# Editing a minibinder against a putative lipoprotein

The target is a putative lipoprotein from Alphaproteobacteria, possibly a single domain of it, and the binder is a helical miniprotein of 68 residues. All structures and binding effects here are computed, and only experiments could confirm them.

Target sequence: MSIDIPTFLPEDYFDRQLAAFGMFIDRFGTVQRQFRVTIDGRRTDDGFILDEYFVYDDGALETRQWIVTACGDGLYRGECADVLGHATGRLTDNVLSWHYKFNLPMFGRKVTVLFDDVMALQDGSVMVNRAKVSKWGILLGEVLITFRPVS

Starting design: MNEKDFPKEKEDRKEMVDILKGMIDPELAKPDTPLGKAFRRWIEGEISTKEVLAFIYEERDKFKKENQ

This is the structural model for those sequences.
């Protein structure tokens, strides 16, 4: 039995409201945080914009906005207030990978970390995301998150 | 993991220790514990990055088993 790999066009997929659920698992295997995100995504002339609303397991709230530009040939550029410079994205088949530096809130402070994200679109418009979070070559943990359209 | 990329400056190592302490039980990381002393030795350059990371795993595993 083979698994069908869907066609992924980020501009189309993200042109909708999404609900996401995720967690940060530290390098020692402990689930440090769990969270839910409501995402209002909309296509633009050059790519798409994501307005993200986070609710963390401790009740903390956070918002982010990503402005994403499609650069052609499967390349994407992402901008966000907490990103240093910009995020570089590459789409291959159903997988969109990202590389960027981010000011991440952890342990009562913001820490500049390196994110290496992989987002893979699955059947049923479910997207699975795994991000490795590191600093100075030391793995700090991973973010695991799933996305679904809001029906 | 590439040891050449790890922080070498005292101040950067102190920052990394603060981050790593946030991931473990505060009682395990007090200054007078084996792990607290290992963090200080790493900051002072007395042990390598590989050594301190291995020590963290070992002390966490011992603490978890003793508190089961």
């Amino acid at each position: 039995m083979s698994i069908d790999i869907p066609t992924f066009l980020p501009e189309d997929y993200f042109d909708r409201q999404l609900a996401a659920f995720g967690m940060f698992i530290d390098r020692f295997g402990t689930v440090q945080r769990q969270f839910r995100v409501t995402i209002d995504g909309r296509r633009t002339d050059d790519g798409f914009i994501l307005d993200e609303y986070f609710v963390y397991d401790d009740g903390a709230l956070e918002t982010r906005q990503w402005i994403v530009t499609a650069c052609g040939d499967g390349l994407y550029r992402g901008e966000c207030a907490d990103v240093l410079g910009h995020a570089t994205g590459r789409l291959t088949d159903n997988v969109l990978s990202w590389h960027y530096k981010f000011n991440l809130p952890m342990f009562g402070r913001k820490v500049t970390v390196l994110f290496d994200d992989v987002m893979a679109l699955q059947d049923g418009s479910v997207m699975v995301n795994r991000a490795k979070v590191s600093k100075w070559g030391i793995l700090l943990g991973e973010v695991l998150i799933t996305f679904r359209p809001v029906s | 993991m590439n040891e050449k990329d790890f922080p070498k400056e005292k101040e950067d190592r102190k920052e990394m220790v603060d981050i790593l302490k946030g991931m473990i039980d505060p009682e395990l990381a007090k200054p007078d514990t084996p792990l607290g002393k290992a963090f200080r030795r790493w900051i002072e350059g007395e042990i390598s990055t590989k050594e301190v990371l291995a020590f963290i795993y070992e002390e966490r595993d011992k603490f978890k088993k003793e508190n089961q």

The starting design rests against strands and loops of the target. At one end, binder M1, F6 and P7 in the N-terminal loop lie along target W136, G137 and I138, while binder D12 and E15 in helix 1 also meet that tryptophan. Further along the helix, binder M16, I19 and M23 cover a largely nonpolar surface that includes target F107, V111, I138 and L140. At the other end, target F28 is surrounded by binder M23, I24 and the helix 3 residues I56, Y57 and R60. Binder Y57 hydrogen-bonds to target R27, and binder R60 to the backbone of target F28.

Each variant is built on, and compared with, the best design so far, called the reference. Edits always refer to the binder.

## 1. M16W+M23K

Swapped into the starting design, M16W+M23K is predicted to impair binding severely. Both methionines lie in helix 1, M16 against target K135, W136, I138 and L140, and M23 against target D26, F28, F107 and L140. The variant has no reliable placement. A bulky ring may crowd the first site, or a charge may be costly to bury in the second.

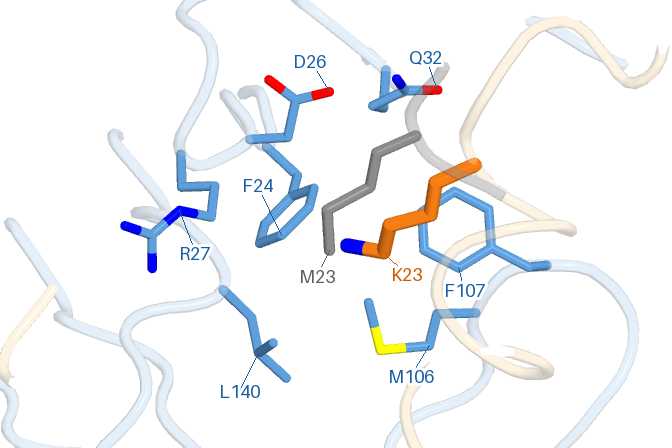
M23K overlaid on the earlier pose, with the old side chain gray, the new one orange, and target residues including D26, F107 and L140 blue. Dashes in these pictures mark polar contacts in a single prediction; the description keeps to bonds found in a majority of the models.

## 2. D12M+I19M

If D12M+I19M is made, predicted binding is much poorer. In the reference, binder D12 touches target W136, and binder I19 sits against target V111, K135 and L140. With methionine at both helix 1 positions, no dependable complex emerges, so the loss cannot be traced to either edit.

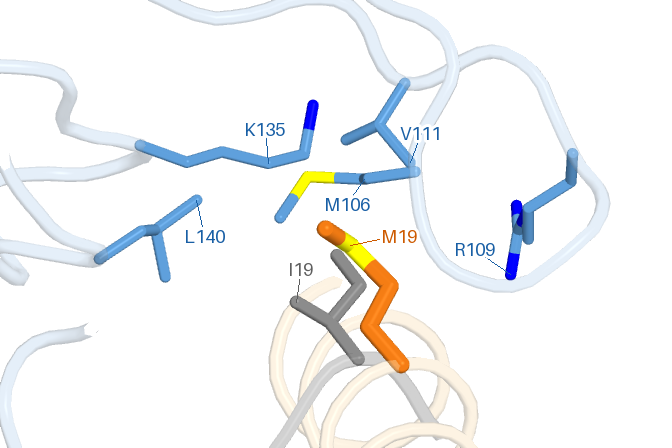
I19M overlaid on the earlier pose, near target V111, K135 and L140.

## 3. E15R+I24V

Computed affinity following E15R+I24V turns out far lower. Binder E15 lies against target W136, and binder I24, just past helix 1, against target F28. The new pose is uncertain. Arginine might be repelled by nearby target R109 and K135, while the shorter valine might cover less of the phenylalanine.

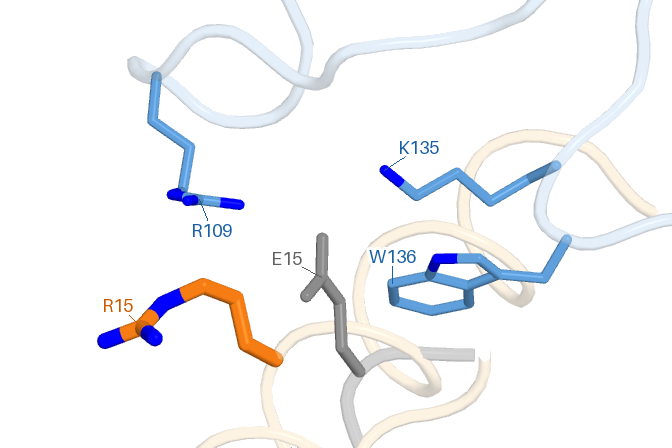
E15R with target R109, K135 and W136.

## 4. F6G+I19L

For F6G+I19L against this target, the prediction is strongly favorable. In the binder's N-terminal loop, F6 rests on target G137 and I138, whereas G6 only grazes target W136 and I138. In helix 1, L19 keeps the contact with target V111 but gives up target K135 and L140. Binder Y57 also stops packing against target R27, and binder R60 loses its hydrogen bond to target F28.

These thinner contacts do not explain the gain. Leucine generally suits a helix better than isoleucine, and glycine may let the loop relax, but neither is tested alone. Both edits carry forward into the new reference.

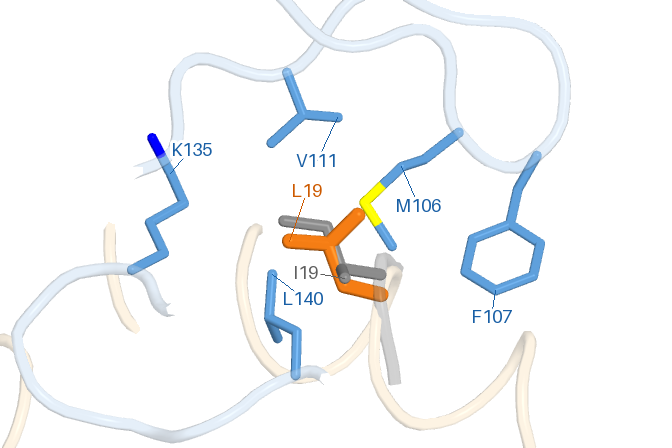
I19L with target M106, F107, V111, K135 and L140.

## 5. L19W+L53E

The L19W+L53E variant is predicted to engage the target far less strongly than the reference does. The binder adopts a different pose. Its residue 19 moves from target V111 to M106, F107 and L140, and its residue 53, in helix 3, from target R27 and I138 to W136. Added bulk at one site or a charge at the other plausibly upsets the original fit.

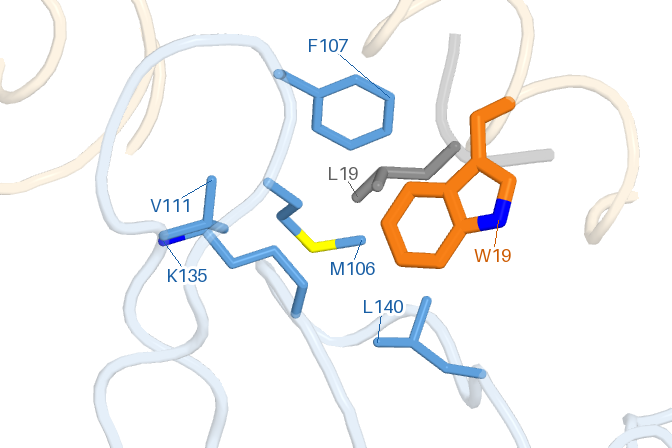
L19W with target M106, F107, V111 and L140.

## 6. D12L+L20M

Introduced into the reference, D12L+L20M sharply weakens modelled binding. Before the edits, binder D12 contacts target W136, and binder L20, also in helix 1, contacts target F28. Afterwards the binder cannot be placed with confidence. Leucine might seem a natural neighbor for tryptophan, but this pairing shows no sign of a benefit.

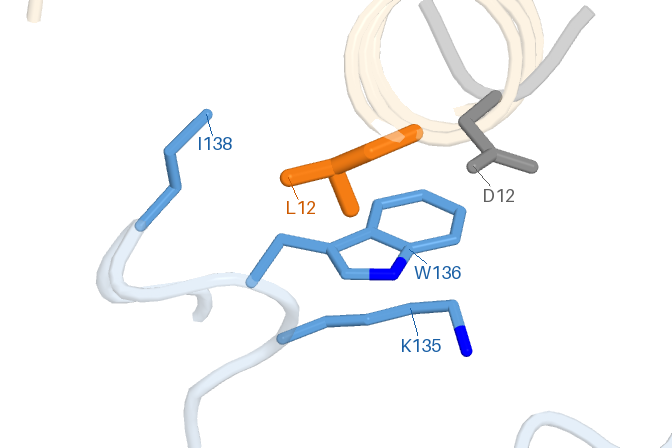
D12L overlaid on the earlier pose, near target K135, W136 and I138.

## 7. E3K+G22E

With E3K+G22E, binding is expected to be much poorer. Binder E3 brushes target G137, while K3 has no lasting contact. In helix 1, E22 leans on target F107, which G22 hardly reaches. Helix 3 meanwhile loosens: binder L53 leaves target R27, and binder Y57 loses both its hydrogen bond to that residue's backbone and its packing against target F28. Those losses probably outweigh the new contact.

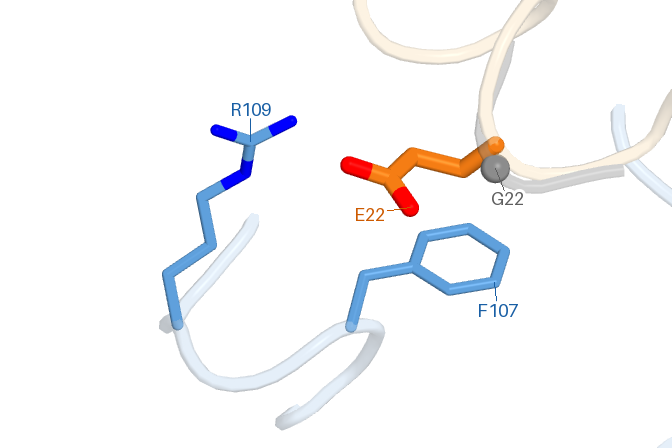
G22E with target F107 and R109.

## 8. E15D+L20Y

Predicted affinity after E15D+L20Y comes out far lower. Binder E15 packs against target W136, but D15, a carbon shorter, only skims it and target R109. Binder Y20 meets target F28 as L20 does. Elsewhere, binder R60 gains a hydrogen bond to target T30, and binder W42 loses target I138. Looser packing around the target's tryptophan loop may account for the drop.

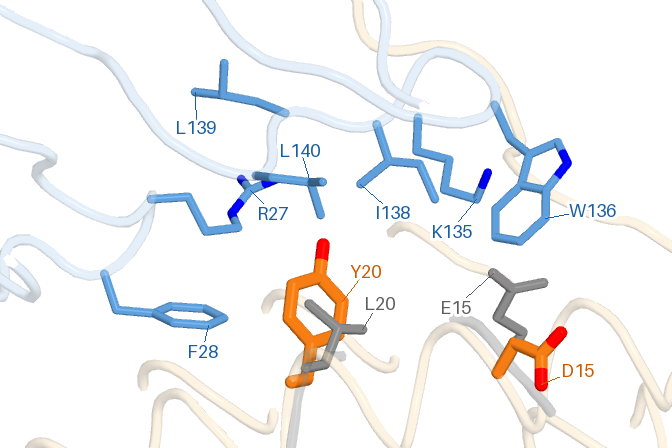
E15D+L20Y with target residues including R27, F28, W136 and I138.

## 9. L19F+G22M

The computed effect of L19F+G22M on binding is unfavorable. Binder F19 reaches beyond target V111 to M106, F107, V113, K135 and L140, and binder M22 replaces glycine's faint contacts with packing against target M106 and F107. Binder E15 gains a salt bridge to target R109, D18 a contact with target F107, and R60 a hydrogen bond to the target F28 backbone.

However, binder M23 loses target F107, and binder I24 loses target F28. The larger side chains may be displacing packing that matters more than what they add.

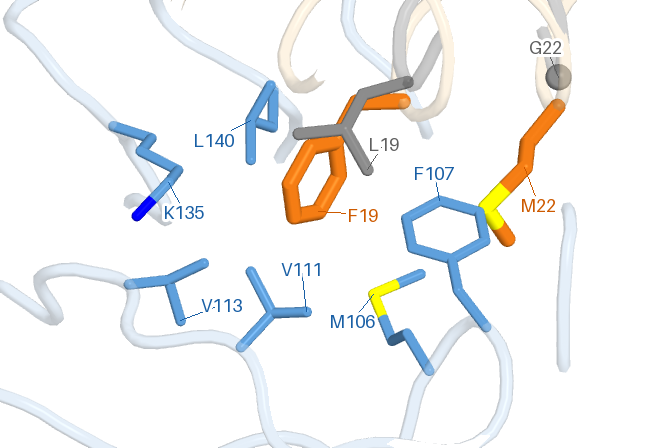
L19F+G22M with target M106, F107, V111, V113, K135 and L140.

## 10. D12R+Y57R

As modelled, the D12R+Y57R variant holds the target much more weakly than the reference does. In the reference, binder D12 meets target W136, while binder Y57 hydrogen-bonds to target R27 and rests on target F28. The variant sits elsewhere, with R12 forming a salt bridge to target D40, close to the like charge of target R42, and R57 pairing with target E62 and D82. These salt bridges apparently do not make up for leaving the nonpolar site.

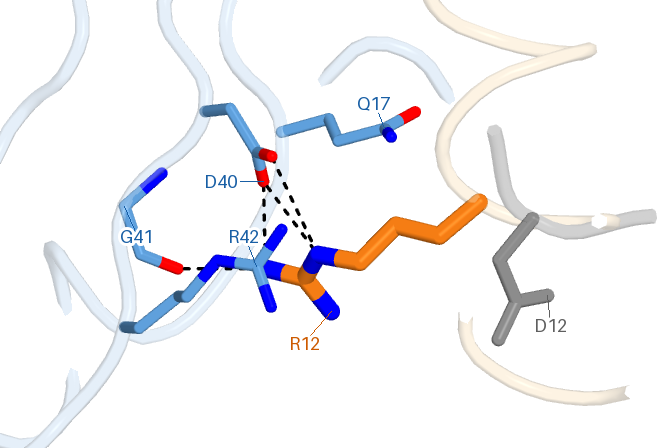
D12R, with the earlier binder overlaid on the new pose, near target Q17, D40, G41 and R42.

## 11. D12I+D18K

Swapped into the reference, D12I+D18K is predicted to impair binding greatly. Binder D12 adjoins target W136, and binder D18, also in helix 1, lightly touches target R109. No trustworthy pose remains. Removing both acids and adding a lysine may suit the nearby positive charges of the target poorly.

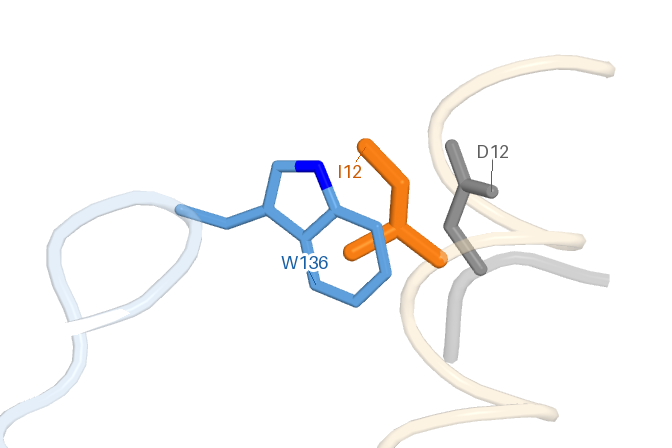
D12I overlaid on the earlier pose, beside target W136.

## 12. M16A+Y57Q

If M16A+Y57Q is made, binding is expected to be poorer. Binder A16 retains target W136 but no longer reaches target K135, I138 or L140. Binder Q57 lacks the tyrosine's hydrogen bonds to target R27 and scarcely meets target F28, which binder I24 also leaves. New contacts may cushion the loss: binder P7 with target I138, L19 with target W136, and a hydrogen bond from R60 to the target F28 backbone.

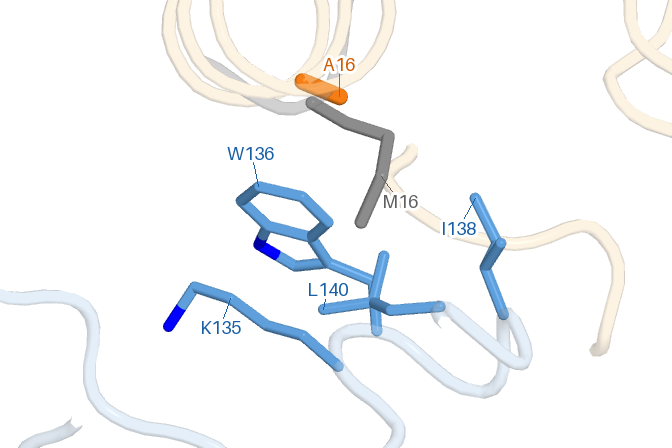
M16A with target K135, W136, I138 and L140.

## 13. E3S+D12K

Modelled affinity following E3S+D12K turns out much lower. Binder E3 makes only a glancing contact with target G137, whereas binder D12 packs against target W136. The variant's position is unresolved. The charge reversal is the likelier cause, given the other variants that replace D12, though it is not isolated here.

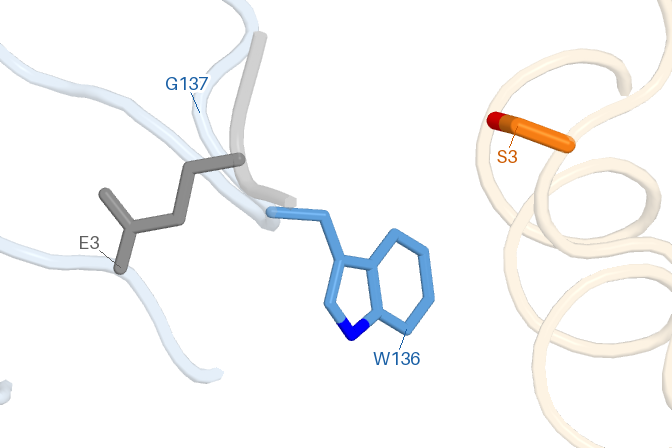
E3S overlaid on the earlier pose, near target W136 and G137.

## 14. M16W+Y57L

For M16W+Y57L, the binding prediction is strongly unfavorable. The edits affect both ends of the interface, binder M16 by target W136 and I138, and binder Y57 by target R27 and F28. There is no convincing pose to inspect. Tryptophan may again fit badly, and leucine cannot make the hydrogen bonds of a tyrosine side chain.

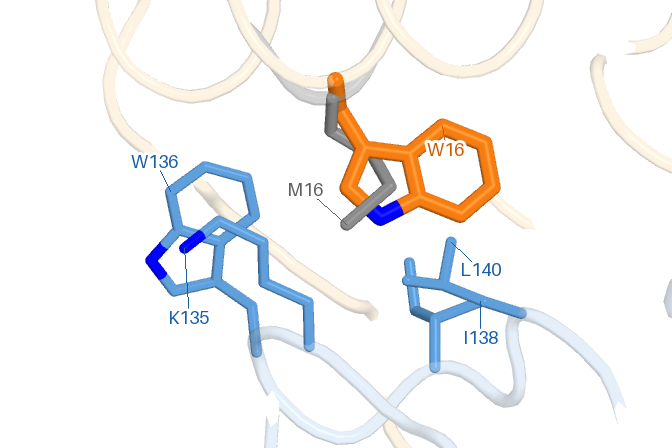
M16W with target K135, W136, I138 and L140.

## 15. P7M+D12W

The P7M+D12W variant is expected to engage the target far less strongly than the reference does. Binder P7 and D12 both lie against target W136, and without them the binder finds no clear placement. Losing proline may slacken the loop, while a second tryptophan may crowd the target's own.

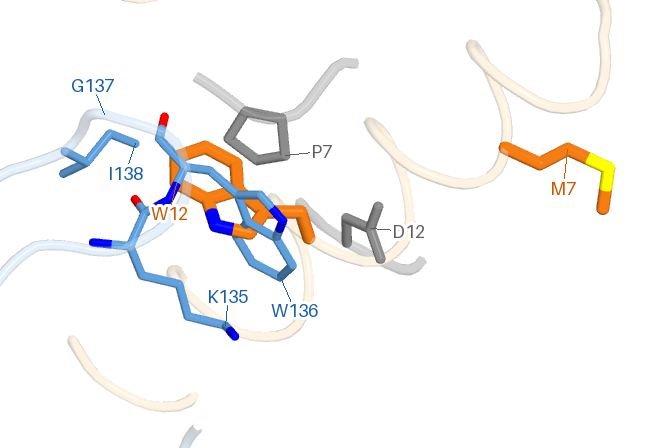
P7M+D12W overlaid on the earlier pose, near target K135, W136, G137 and I138.

## 16. M16S+M23Q

Placed in the reference, M16S+M23Q severely reduces computed binding. Together, these binder methionines span the surface from target W136 and I138, across L140, to F28 and F107. Their replacements yield no reliable complex, which is consistent with polar side chains being a poor match for this greasy strip.

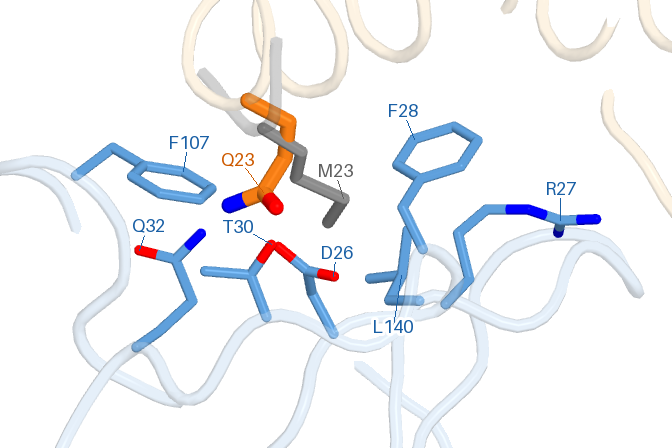
M23Q overlaid on the earlier pose, among target residues including D26, F28, F107 and L140.

## 17. E3Y+V52L

If E3Y+V52L is made, binding is predicted to be better. Where binder E3 just brushes target G137, Y3 packs against target W136. Binder residue 52, in helix 3, has no persistent target contact as either valine or leucine. The new aromatic contact is the visible explanation, although leucine could help by stabilizing its helix. Both edits join the reference.

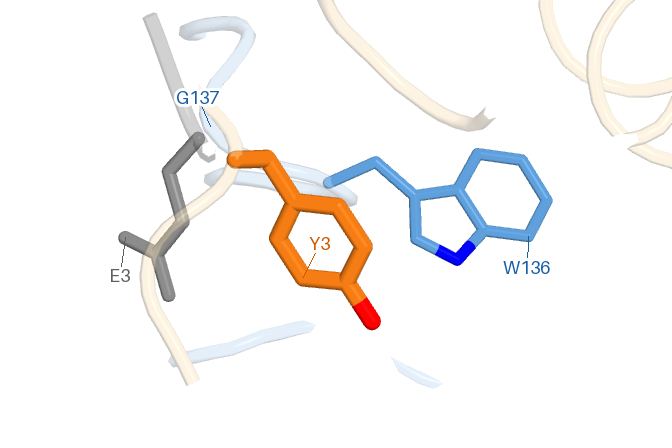
E3Y with target W136 and G137.

## 18. P7K+M16L

Predicted affinity following P7K+M16L is far lower. Binder P7 and M16 share target W136, with M16 also reaching target K135, I138 and L140. The variant cannot be positioned with any certainty. Branched leucine may not reproduce methionine's flexible reach, but the loss of the loop proline could equally be responsible.

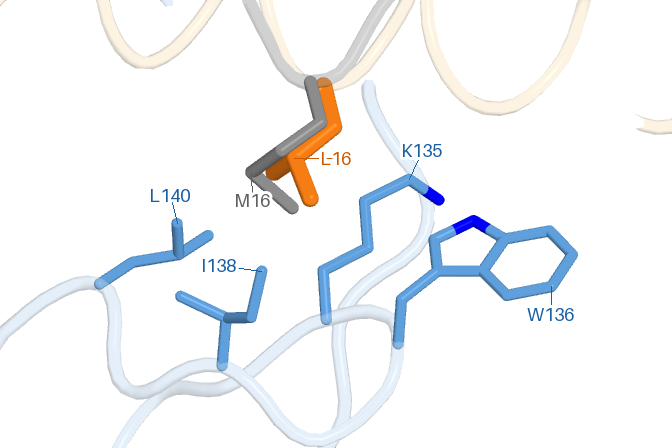
M16L with target K135, W136, I138 and L140.

## The final design and what the target wants

The best design overall is variant 17, which carries E3Y+F6G+I19L+V52L. It is predicted to bind far better than the starting design, and its interface is modelled with confidence.

Final sequence: MNYKDGPKEKEDRKEMVDLLKGMIDPELAKPDTPLGKAFRRWIEGEISTKELLAFIYEERDKFKKENQ

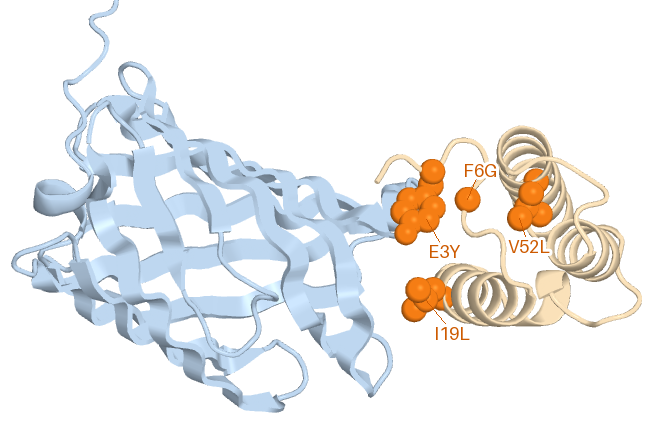
The whole final complex, with the target pale blue, the binder pale orange, and side chains that differ from the start as orange spheres.

The predictions favor a binder that lays a nonpolar helix face between two aromatic residues on target loops, W136 and F28. That face does best with methionine at binder positions 16 and 23, both reaching target L140, and leucine at 19 against target V111. Binder W42 and T49 add cover for target I138.

Around target W136, the favored binder residues are tyrosine at 3, proline at 7, aspartate at 12 and glutamate at 15, with glycine at 6 in the loop. Every variant that replaces D12 is predicted to bind much worse, although its contacts do not reveal why an acid should be preferred. Around target F28, the predictions favor the aliphatic binder residues L20, I24 and I56 alongside R60, with L53 against target R27. Tyrosine at binder position 57 supplies both ring packing and a hydrogen bond to the target R27 backbone.

Because the edits come in pairs, preferences at single positions remain inferences. Within that limit, the predictions argue against aromatic bulk at binder positions 16 and 19, small or polar replacements for the interface methionines, larger residues at 22, a charge at 53, and positive charges in place of the helix 1 acids at 12, 15 and 18. They favor preserving the fit around target W136 and F28 over adding contacts at its expense.